A Two-Helix Minibinder on the N-Terminal Domain of an Mrr-like Restriction Protein

The target is a bacterial protein annotated as a restriction system protein with an Mrr-like N-terminal domain; the sequence shown may be only one domain of it. Mrr proteins are best known as restriction enzymes that cut methylated DNA.

Target sequence: MPIPDFQSIMLPLLKLCDDGKEYTNREAIEALSQDFGLTEDEQKELLPSGQQCVFDNRVAWARAHMKMARLFENTRRGVFRITERGLDVLKKNPTEINLRFLRQFPEYEEAREKHKENRQQASSPEVEEQESENKTPAEQLEEAYQTLRNNLAREILTHSN

The binder is a minibinder of 88 residues, built mainly from two helices.

Starting binder sequence: DDDDDDDDDDDDEFDFMMNFAGKEYIAMVKDFKKLLKELEKELKKAKKKGGDDDEIEELEKLAKKVVKGIKKLGKIMQNIYDDILELF

A model of the two together, with the target as the first chain:
């Protein structure tokens, strides 16, 4: 099975933390790896550049969005826990948590509005956001890099040898 | 240790999130700078051998594409920095 995208991680991550205890990112990653049934190879799979694990990157990004929505709070450096709002969400027994679900929270929507204003959106922000929202920033960067790198490598090899 | 350490949690989270994109960015720029150095070396070699204008022009176009690639990665990284900054 493919490694889950960061939006698919959100509900399981919230459920993991429903005991109200503190978690580190590493602890959450390890527990979710078991919950998703990731093989050792999938747990260690790196982004194409070789700098970081795909799953670690996706868990971190899911957590960041959920913190922005106030479903998690940091208790100290590198340590977080579910909030009362996060527990209330779980009580409603949602079938899925994704970015659209998070828009119901005012703190999240306020941050999104600042993001749009600062980025200077091109044409159709809602459509463009839906198309790119399944990828973390590192994954978006990696795609652009691989496209540029592959085109350059082909041209360089035909001339350098 | 005193309670002063716990009021910087947002800064630590910013650094944490930046680390994921930043590792990729640094490695990607380093790779393109290496490619640019290799193209510069090939350009010098072609000019010394008396390579014709078409060969030199093609190598210059490739070097420009590498520079544009570095600039594009930088723009994407700046957008990522701004997005992460808005979270905190």
């Amino acid at each position: 099975m493919p490694i889950p995208d960061f939006q698919s991680i959100m509900l399981p991550l919230l459920k993991l933390c429903d005991d109200g205890k503190e978690y580190t990112n590493r602890e959450a990653i390890e527990a979710l790896s078991q919950d998703f049934g990731l093989t050792e190879d999938e747990q260690k799979e790196l982004l194409p550049s070789g700098q970081q694990c795909v799953f670690d990157n996706r868990v971190a990004w899911a957590r960041a969005h959920m913190k922005m929505a106030r479903l998690f709070e940091n208790t100290r450096r590198g340590v977080f826990r579910i909030t009362e709002r996060g527990l209330d969400v779980l009580k409603k027994n949602p079938t899925e948590i994704n970015l659209r679900f998070l828009r119901q929270f005012p703190e999240y929507e306020e941050a999104r509005e600042k993001h749009k204003e600062n980025r200077q959106q091109a044409s159709s922000p809602e459509v463009e956001e839906q198309e790119s929202e399944n990828k973390t920033p590192a994954e978006q960067l990696e795609e652009a890099y691989q496209t540029l790198r592959n085109n350059l490598a082909r041209e360089i090899l035909t001339h350098s040898n | 240790d005193d309670d002063d350490d716990d009021d910087d949690d947002d800064d630590d989270e910013f650094d944490f999130m930046m680390n994921f994109a930043g590792k990729e960015y640094i490695a990607m720029v380093k790779d393109f700078k290496k490619l640019l150095k290799e193209l510069e070396k090939e350009l010098k070699k072609a000019k010394k051998k008396g390579g014709d204008d078409d060969e030199i022009e093609e190598l210059e176009k490739l070097a420009k594409k590498v520079v544009k690639g570095i600039k594009k990665l930088g723009k994407i990284m700046q957008n990522i920095y701004d997005d992460i900054l808005e979270l905190f």

Structures and outcomes alike are computed here, and no binding has been tested in the laboratory.

The target site is mostly helical and has three kinds of surface. One is greasy and partly aromatic, formed by target residues A60, W61, L141, Y145, L148 and L152. Another is basic, with R63, K67, R77, R119 and R149. The third is a polar loop running from L47 to C53. In the starting model, the binder's first helix sets F16, M17 and F20 near target A60, M28 against L141 and Y145, and F32 along Y145, L148 and L152. Its acidic residues D10, D12, E13 and D31 pair with basic target residues. The second helix adds L62, V66, L73 and L87 as greasy contacts, and D83 as a polar one. Each variant below is compared with the parent, the best design so far.

The first variant carries four mutations: F to Y at position 16, M to I at position 28, L to Q at position 39 and D to M at position 83. In terms of binding the target, this set presumably makes the binder inferior to the parent, which is kept. In the parent, F16 lies on target N25 and A60, M28 on L141, E142 and Y145, and D83 bonds with H115 and R119; L39 has no steady contact. The variant's model is too uncertain to show what replaces these. Methionine has no charge to offer R119, which may be part of the cost, but the four mutations cannot be separated.

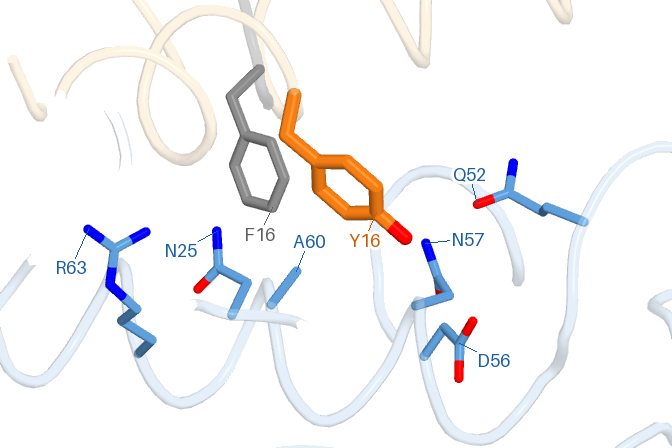
F to Y at position 16, with the old side chain in gray, the new one in orange and target residues including N25, A60 and R63 in blue. Throughout, dashed lines are the polar contacts of just the one model drawn; the text counts only contacts that most of the models share.

The second variant combines M to V at position 17, M to N at position 28, L to H at position 62 and D to W at position 83. Under these mutations, the interface with the target is predicted to become much weaker, and the parent stays. Before the change, M17 sits on target A60 and W61, M28 on L141 and Y145, L62 on E155 and H159, and D83 bonds with H115 and R119. The new contacts cannot be read with confidence. A likely factor is that polar asparagine suits the greasy patch at L141 poorly, though no single mutation can be blamed.

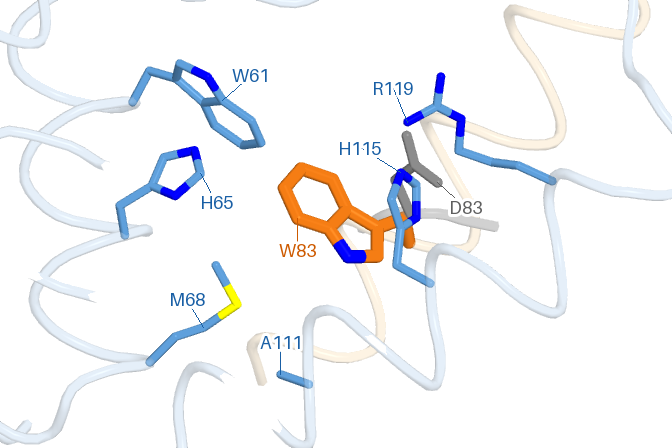
D to W at position 83, shown with target residues W61, H115 and R119 among others.

The third variant has F to V at position 20, M to I at position 28, V to Y at position 66 and M to Y at position 77. This combination is expected to render the binder less potent at binding the target, so the parent is unchanged. In the parent, F20 covers target Q52, N57 and A60, and its backbone hydrogen-bonds to Q52. V66 touches L152, and M77 only grazes L141. The variant's own contacts remain unclear. Valine is smaller than phenylalanine and lacks its ring, so position 20 may fill its space less well; the other three changes could matter too.

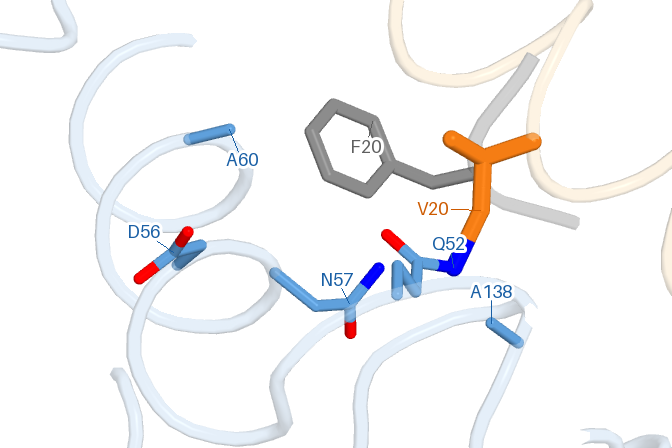
F to V at position 20, shown with target residues Q52, D56, N57, A60 and A138.

The next variant has a single mutation, F to N at position 16. Against the target, it is predicted to perform worse than the parent, which is retained. Here the effect belongs to one position. F16 lies on target N25 and A60, and the model gives no reliable placement for N16. Asparagine is small and polar, so it probably gives up greasy contact with A60.

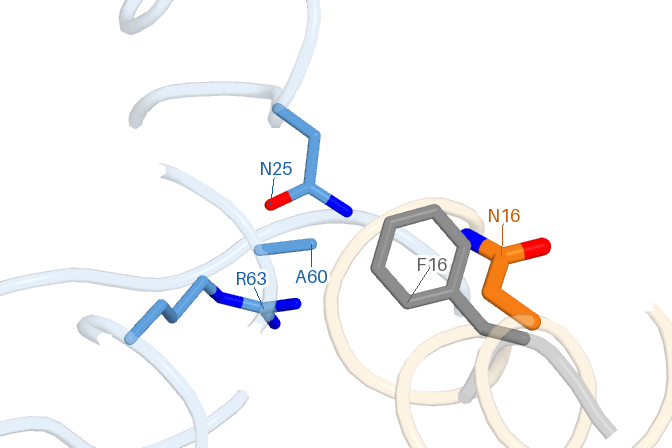
F to N at position 16, shown with target residues N25, A60 and R63.

Another single mutation follows, M to Y at position 28. In terms of binding the target, it presumably makes the binder far superior to the parent, and it becomes the new parent. M28 already rests on target L141, E142 and Y145; Y28 keeps all three and adds P48, so it touches both the helix and the polar loop. Nearby, binder K23 gains Q52, A27 gains S49, and the E24 side chain hydrogen-bonds to the backbone of S49 while no longer crowding the like-charged E142. The broad aromatic ring probably suits this junction better than methionine's flexible chain.

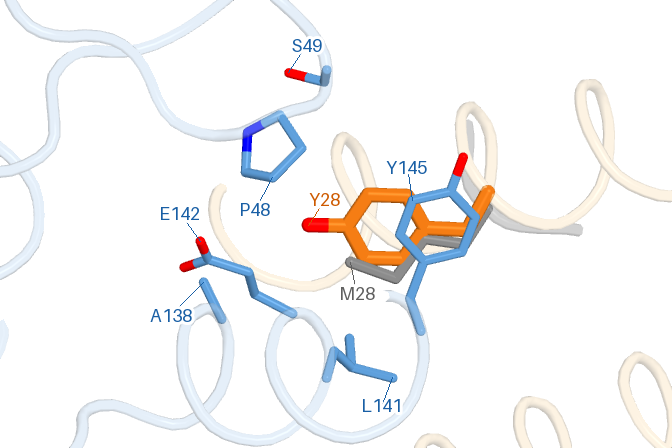
M to Y at position 28, shown with target residues P48, S49, L141, E142 and Y145 among others.

From this new parent, a variant takes Y to Q at position 25, A to G at position 27, F to L at position 32 and L to I at position 62. Under these four mutations, the interface with the target is predicted to become much weaker, and they are not carried forward. In the parent, Y25 meets target L141, A27 meets S49, F32 spans Y145, L148, R149 and L152, and L62 meets E155 and I156. None of the replacements can be placed dependably. Loss of the aromatic ring at position 32 may contribute, but the set does not isolate it.

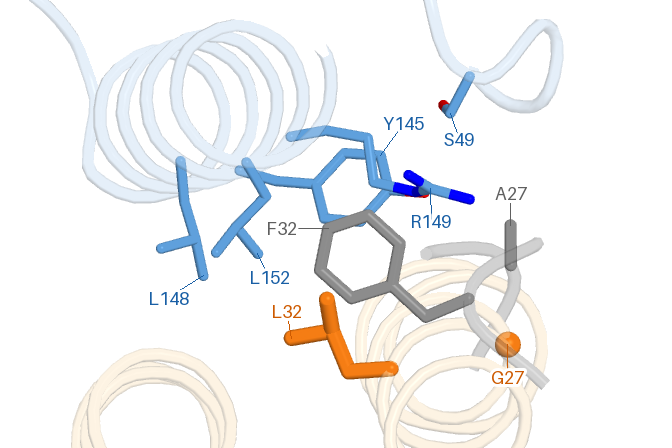
F to L at position 32 and A to G at position 27, shown with target residues S49, Y145, L148, R149 and L152.

The following variant joins F to V at position 20, A to L at position 27, Y to E at position 28 and F to I at position 32. The set is expected to render the binder far less potent at binding the target, and the parent stands. It alters the F20 contacts with target Q52, D56, N57 and A60, the A27 contact with S49, the Y28 contacts around P48 and L141, and the F32 contacts along Y145 and L148. The new interface is not resolved. Glutamate at position 28 would put a negative charge near target E142, a plausible source of repulsion, although three other mutations act at once.

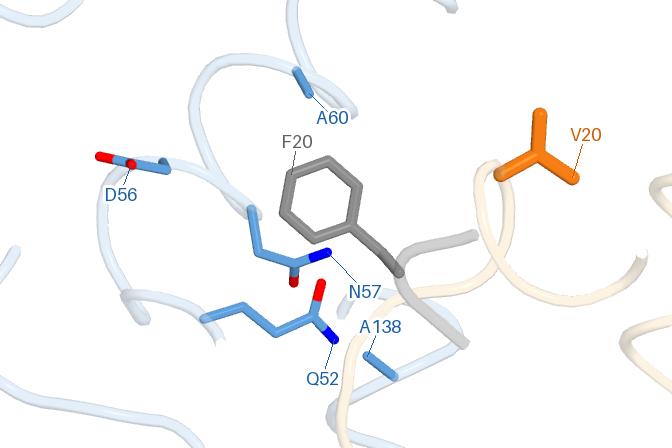
F to V at position 20, shown with target residues Q52, D56, N57, A60 and A138.

Next come Y to F at position 28, L to K at position 62, K to A at position 65 and V to Q at position 66. Against the target, this variant is predicted to perform far worse than the parent, which remains in place. Y28 sits on target P48, L141, E142 and Y145; L62 on E155 and I156; V66 on L152; and K65 forms a salt bridge with E155. The replacements have no trustworthy positions. Alanine cannot form that salt bridge, which is one likely loss. Whether the hydroxyl of Y28 matters cannot be judged from this mixture.

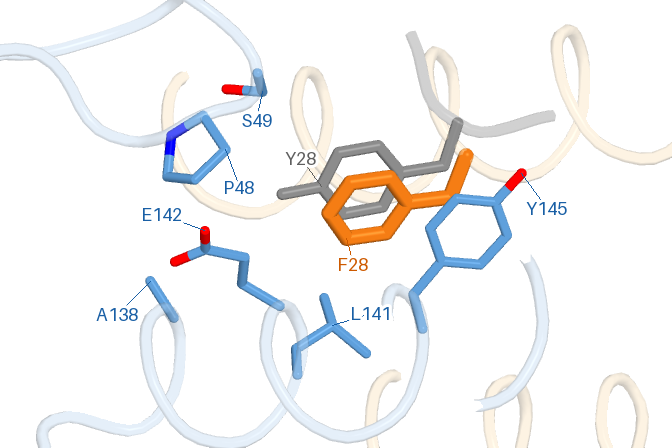
Y to F at position 28, shown with target residues P48, S49, L141, E142 and Y145 among others.

The next variant pairs G to Y at position 69 with E to A at position 86. In terms of binding the target, the pair presumably makes the binder superior to the parent, and both mutations are carried forward. G69 only grazes target L148, whereas Y69 covers L148, N151 and L152. A86 keeps contact with H115 but gives up K114 and the hydrogen bond to N118. Elsewhere, binder K65 gains L152, N79 gains R119 and the D12 side chain bonds to the backbone of G78, while M17 loses A64 and F20 loses A60. The added aromatic surface at position 69 probably helps, though the pair is not separated.

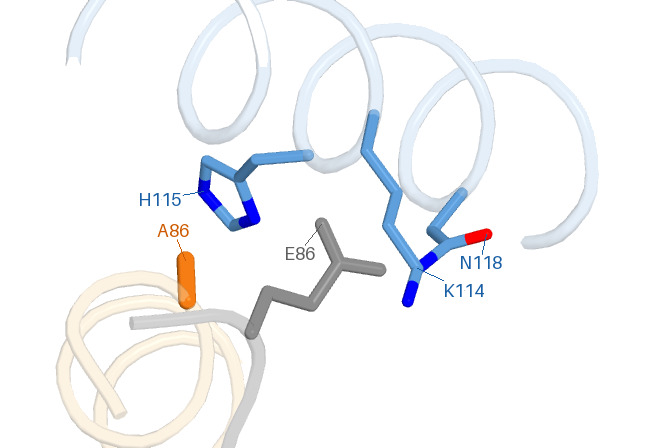
E to A at position 86, shown with target residues K114, H115 and N118.

The next pair is A to K at position 21 and E to R at position 24. Under these mutations, the interface with the target is predicted to become neither stronger nor weaker, and the parent is kept. K21, like A21, hardly meets target L141. E24 hydrogen-bonds to S49 and Q52 and touches L47; R24 loses those bonds but lies on S49 and Q51. Binder D9 gains a salt bridge with R77 and F16 gains Q52, while F20 loses D56 and N57 and D12 loses its bond to G78. These gains and losses may roughly cancel.

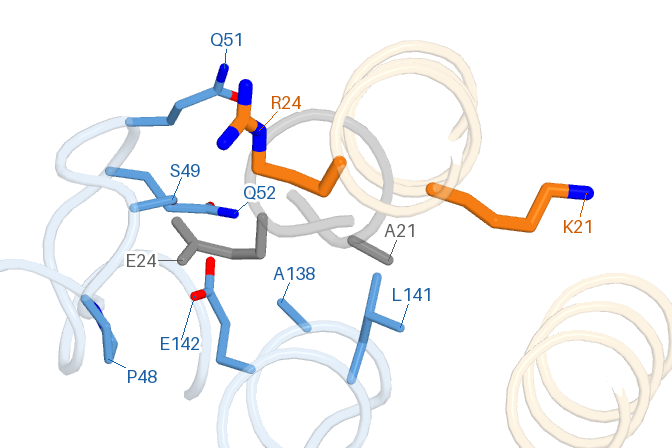
E to R at position 24 and A to K at position 21, shown with target residues S49, Q51, Q52 and L141 among others.

A single mutation comes next, D to E at position 6. It is expected to render the binder neither more nor less potent at binding the target, and the parent is unchanged. This residue lies in the loop before the first helix and has no steady target contact before or after. The charge is also the same, so little change is unsurprising.

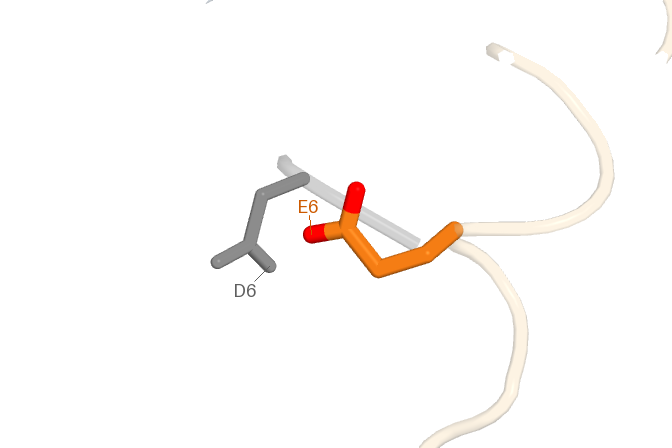
D to E at position 6, where no target residue is close enough to be drawn.

The following variant has F to Y at position 20, I to V at position 76, D to E at position 83 and A to N at position 86. Against the target, it is predicted to perform worse than the parent, which stays. Y20 keeps its backbone hydrogen bond to target Q52 but loses D56. V76 gains fuller contact with L141 and A144, and the N86 side chain bonds to the backbone of A111 and H115. E83, however, loses both the hydrogen bond to H115 and the salt bridge with R119, and binder N79 leaves R119. Glutamate keeps the charge but is longer than aspartate, so it may fit this spot less well; the other mutations may also contribute.

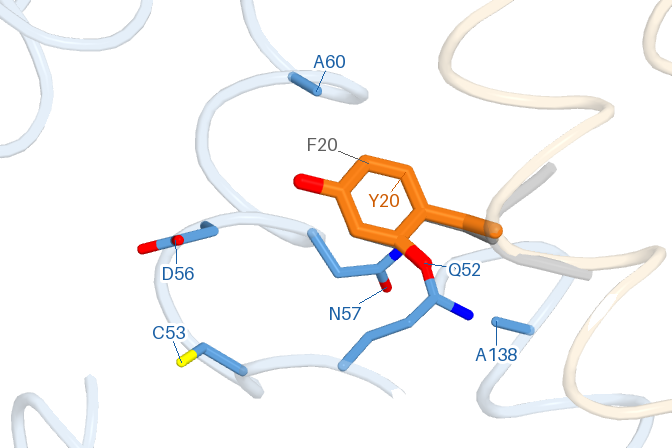
F to Y at position 20, shown with target residues Q52, D56, N57 and A60 among others.

Another pair is E to S at position 24 and M to L at position 77. In terms of binding the target, it presumably makes the binder far inferior to the parent, so neither mutation is kept. S24 retains a hydrogen bond to target S49 but loses L47, Q52 and the bond to the backbone of S49. Residue 77 hardly meets L141 in either form. Binder F20 also loses D56 and N57, and K23 loses Q52, while Y28 gains S49. Serine is short and probably reaches less of the loop than glutamate or arginine, but the pair leaves some doubt.

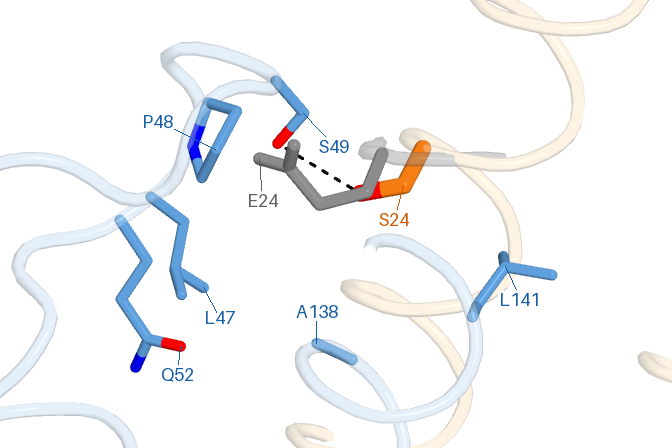
E to S at position 24, shown with target residues L47, P48, S49 and Q52 among others.

The next variant combines D to A at position 9, N to K at position 79, D to Q at position 83 and L to P at position 87. Under these mutations, the interface with the target is predicted to become weaker, and the parent remains. The whole binder shifts. P87 trades target W61, A64, H65 and M68 for A111 and H115. Q83 stays at H115, now bonding through its backbone, but loses the salt bridge with R119. K79 moves off R119, and A9 has no steady contact. Proline is smaller than leucine and disfavored within helices, which may explain part of the result, though not separably.

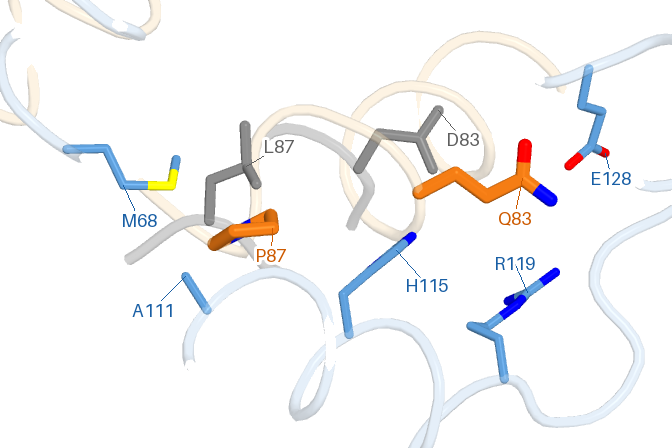
D to Q at position 83 and L to P at position 87, shown with target residues M68, A111, H115 and R119 among others.

The last variant again has D to A at position 9 and N to K at position 79, now with K to Y at position 61 and K to M at position 72. The set is expected to render the binder more potent at binding the target, and it becomes the new parent. Y61 gains contact and a hydrogen bond with target E155, where K61 has no steady contact. M72 stays on L148, and A9 rests on N74. Binder D10 gains a hydrogen bond to N74, and D12 exchanges its bond to G78 for a salt bridge with R77. K79 sits near the like-charged R119, an apparent drawback. The new tyrosine contact is a plausible contributor, but the set does not isolate it.

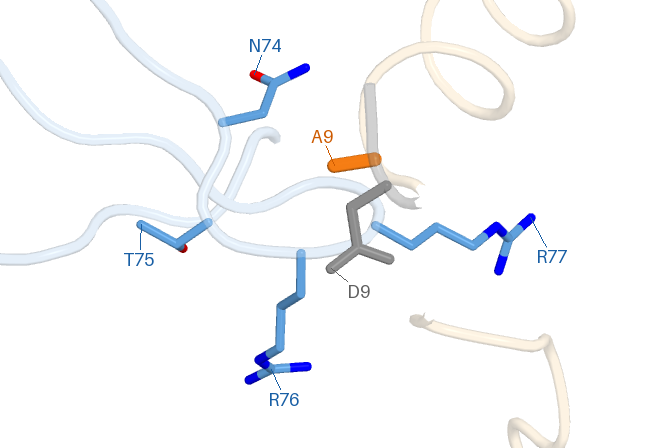
D to A at position 9, shown with target residues N74, T75, R76 and R77.

This last variant is the best design overall, and it is predicted to bind far better than the starting binder. It differs from the start by D9A, M28Y, K61Y, G69Y, K72M, N79K and E86A.

Final binder sequence: DDDDDDDDADDDEFDFMMNFAGKEYIAYVKDFKKLLKELEKELKKAKKKGGDDDEIEELEYLAKKVVKYIKMLGKIMQKIYDDILALF

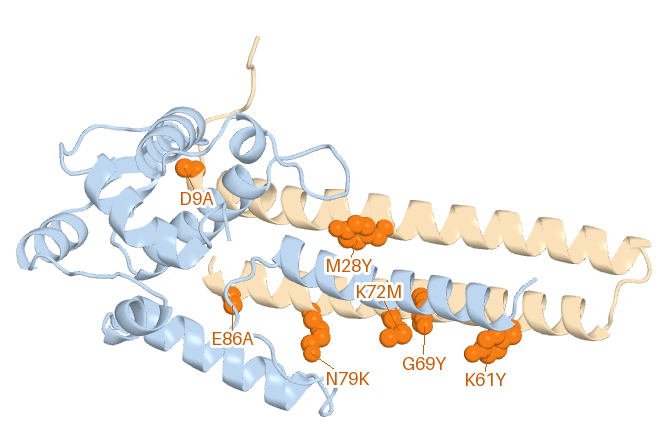
The whole final complex, with the target in pale blue, the binder in pale orange and the side chains that differ from the start as orange spheres.

What the predictions favor at this target is a broad greasy and aromatic face edged with well-placed charges. The clearest lesson is at binder position 28, where tyrosine alone brings a large predicted gain by spanning target P48, L141, E142 and Y145. Position 16 favors phenylalanine, since asparagine alone is predicted to weaken binding. Positions 20 and 32 appear to want their phenylalanines, because every variant that changes them scores lower in prediction, but always alongside other mutations. Tyrosines at 61 and 69 look useful beside E155 and the L148 to L152 stretch, again with shared credit.

Among the polar positions, D83 seems worth keeping near H115 and R119: M, W, E and Q all appear in weaker predicted variants, though never alone. Position 24 seems to need a side chain long enough to work along the loop at S49; glutamate and arginine come out alike in prediction, while serine appears in a much weaker pair. In the final model, D10, D12, E13 and D31 answer the target's basic residues, and K65 answers E155. The designs to avoid, on this evidence, are those that put small or polar side chains on the greasy face, strip the charge at position 83 or place proline at position 87. Position 6, which touches nothing, offers little to gain from a like-charged swap.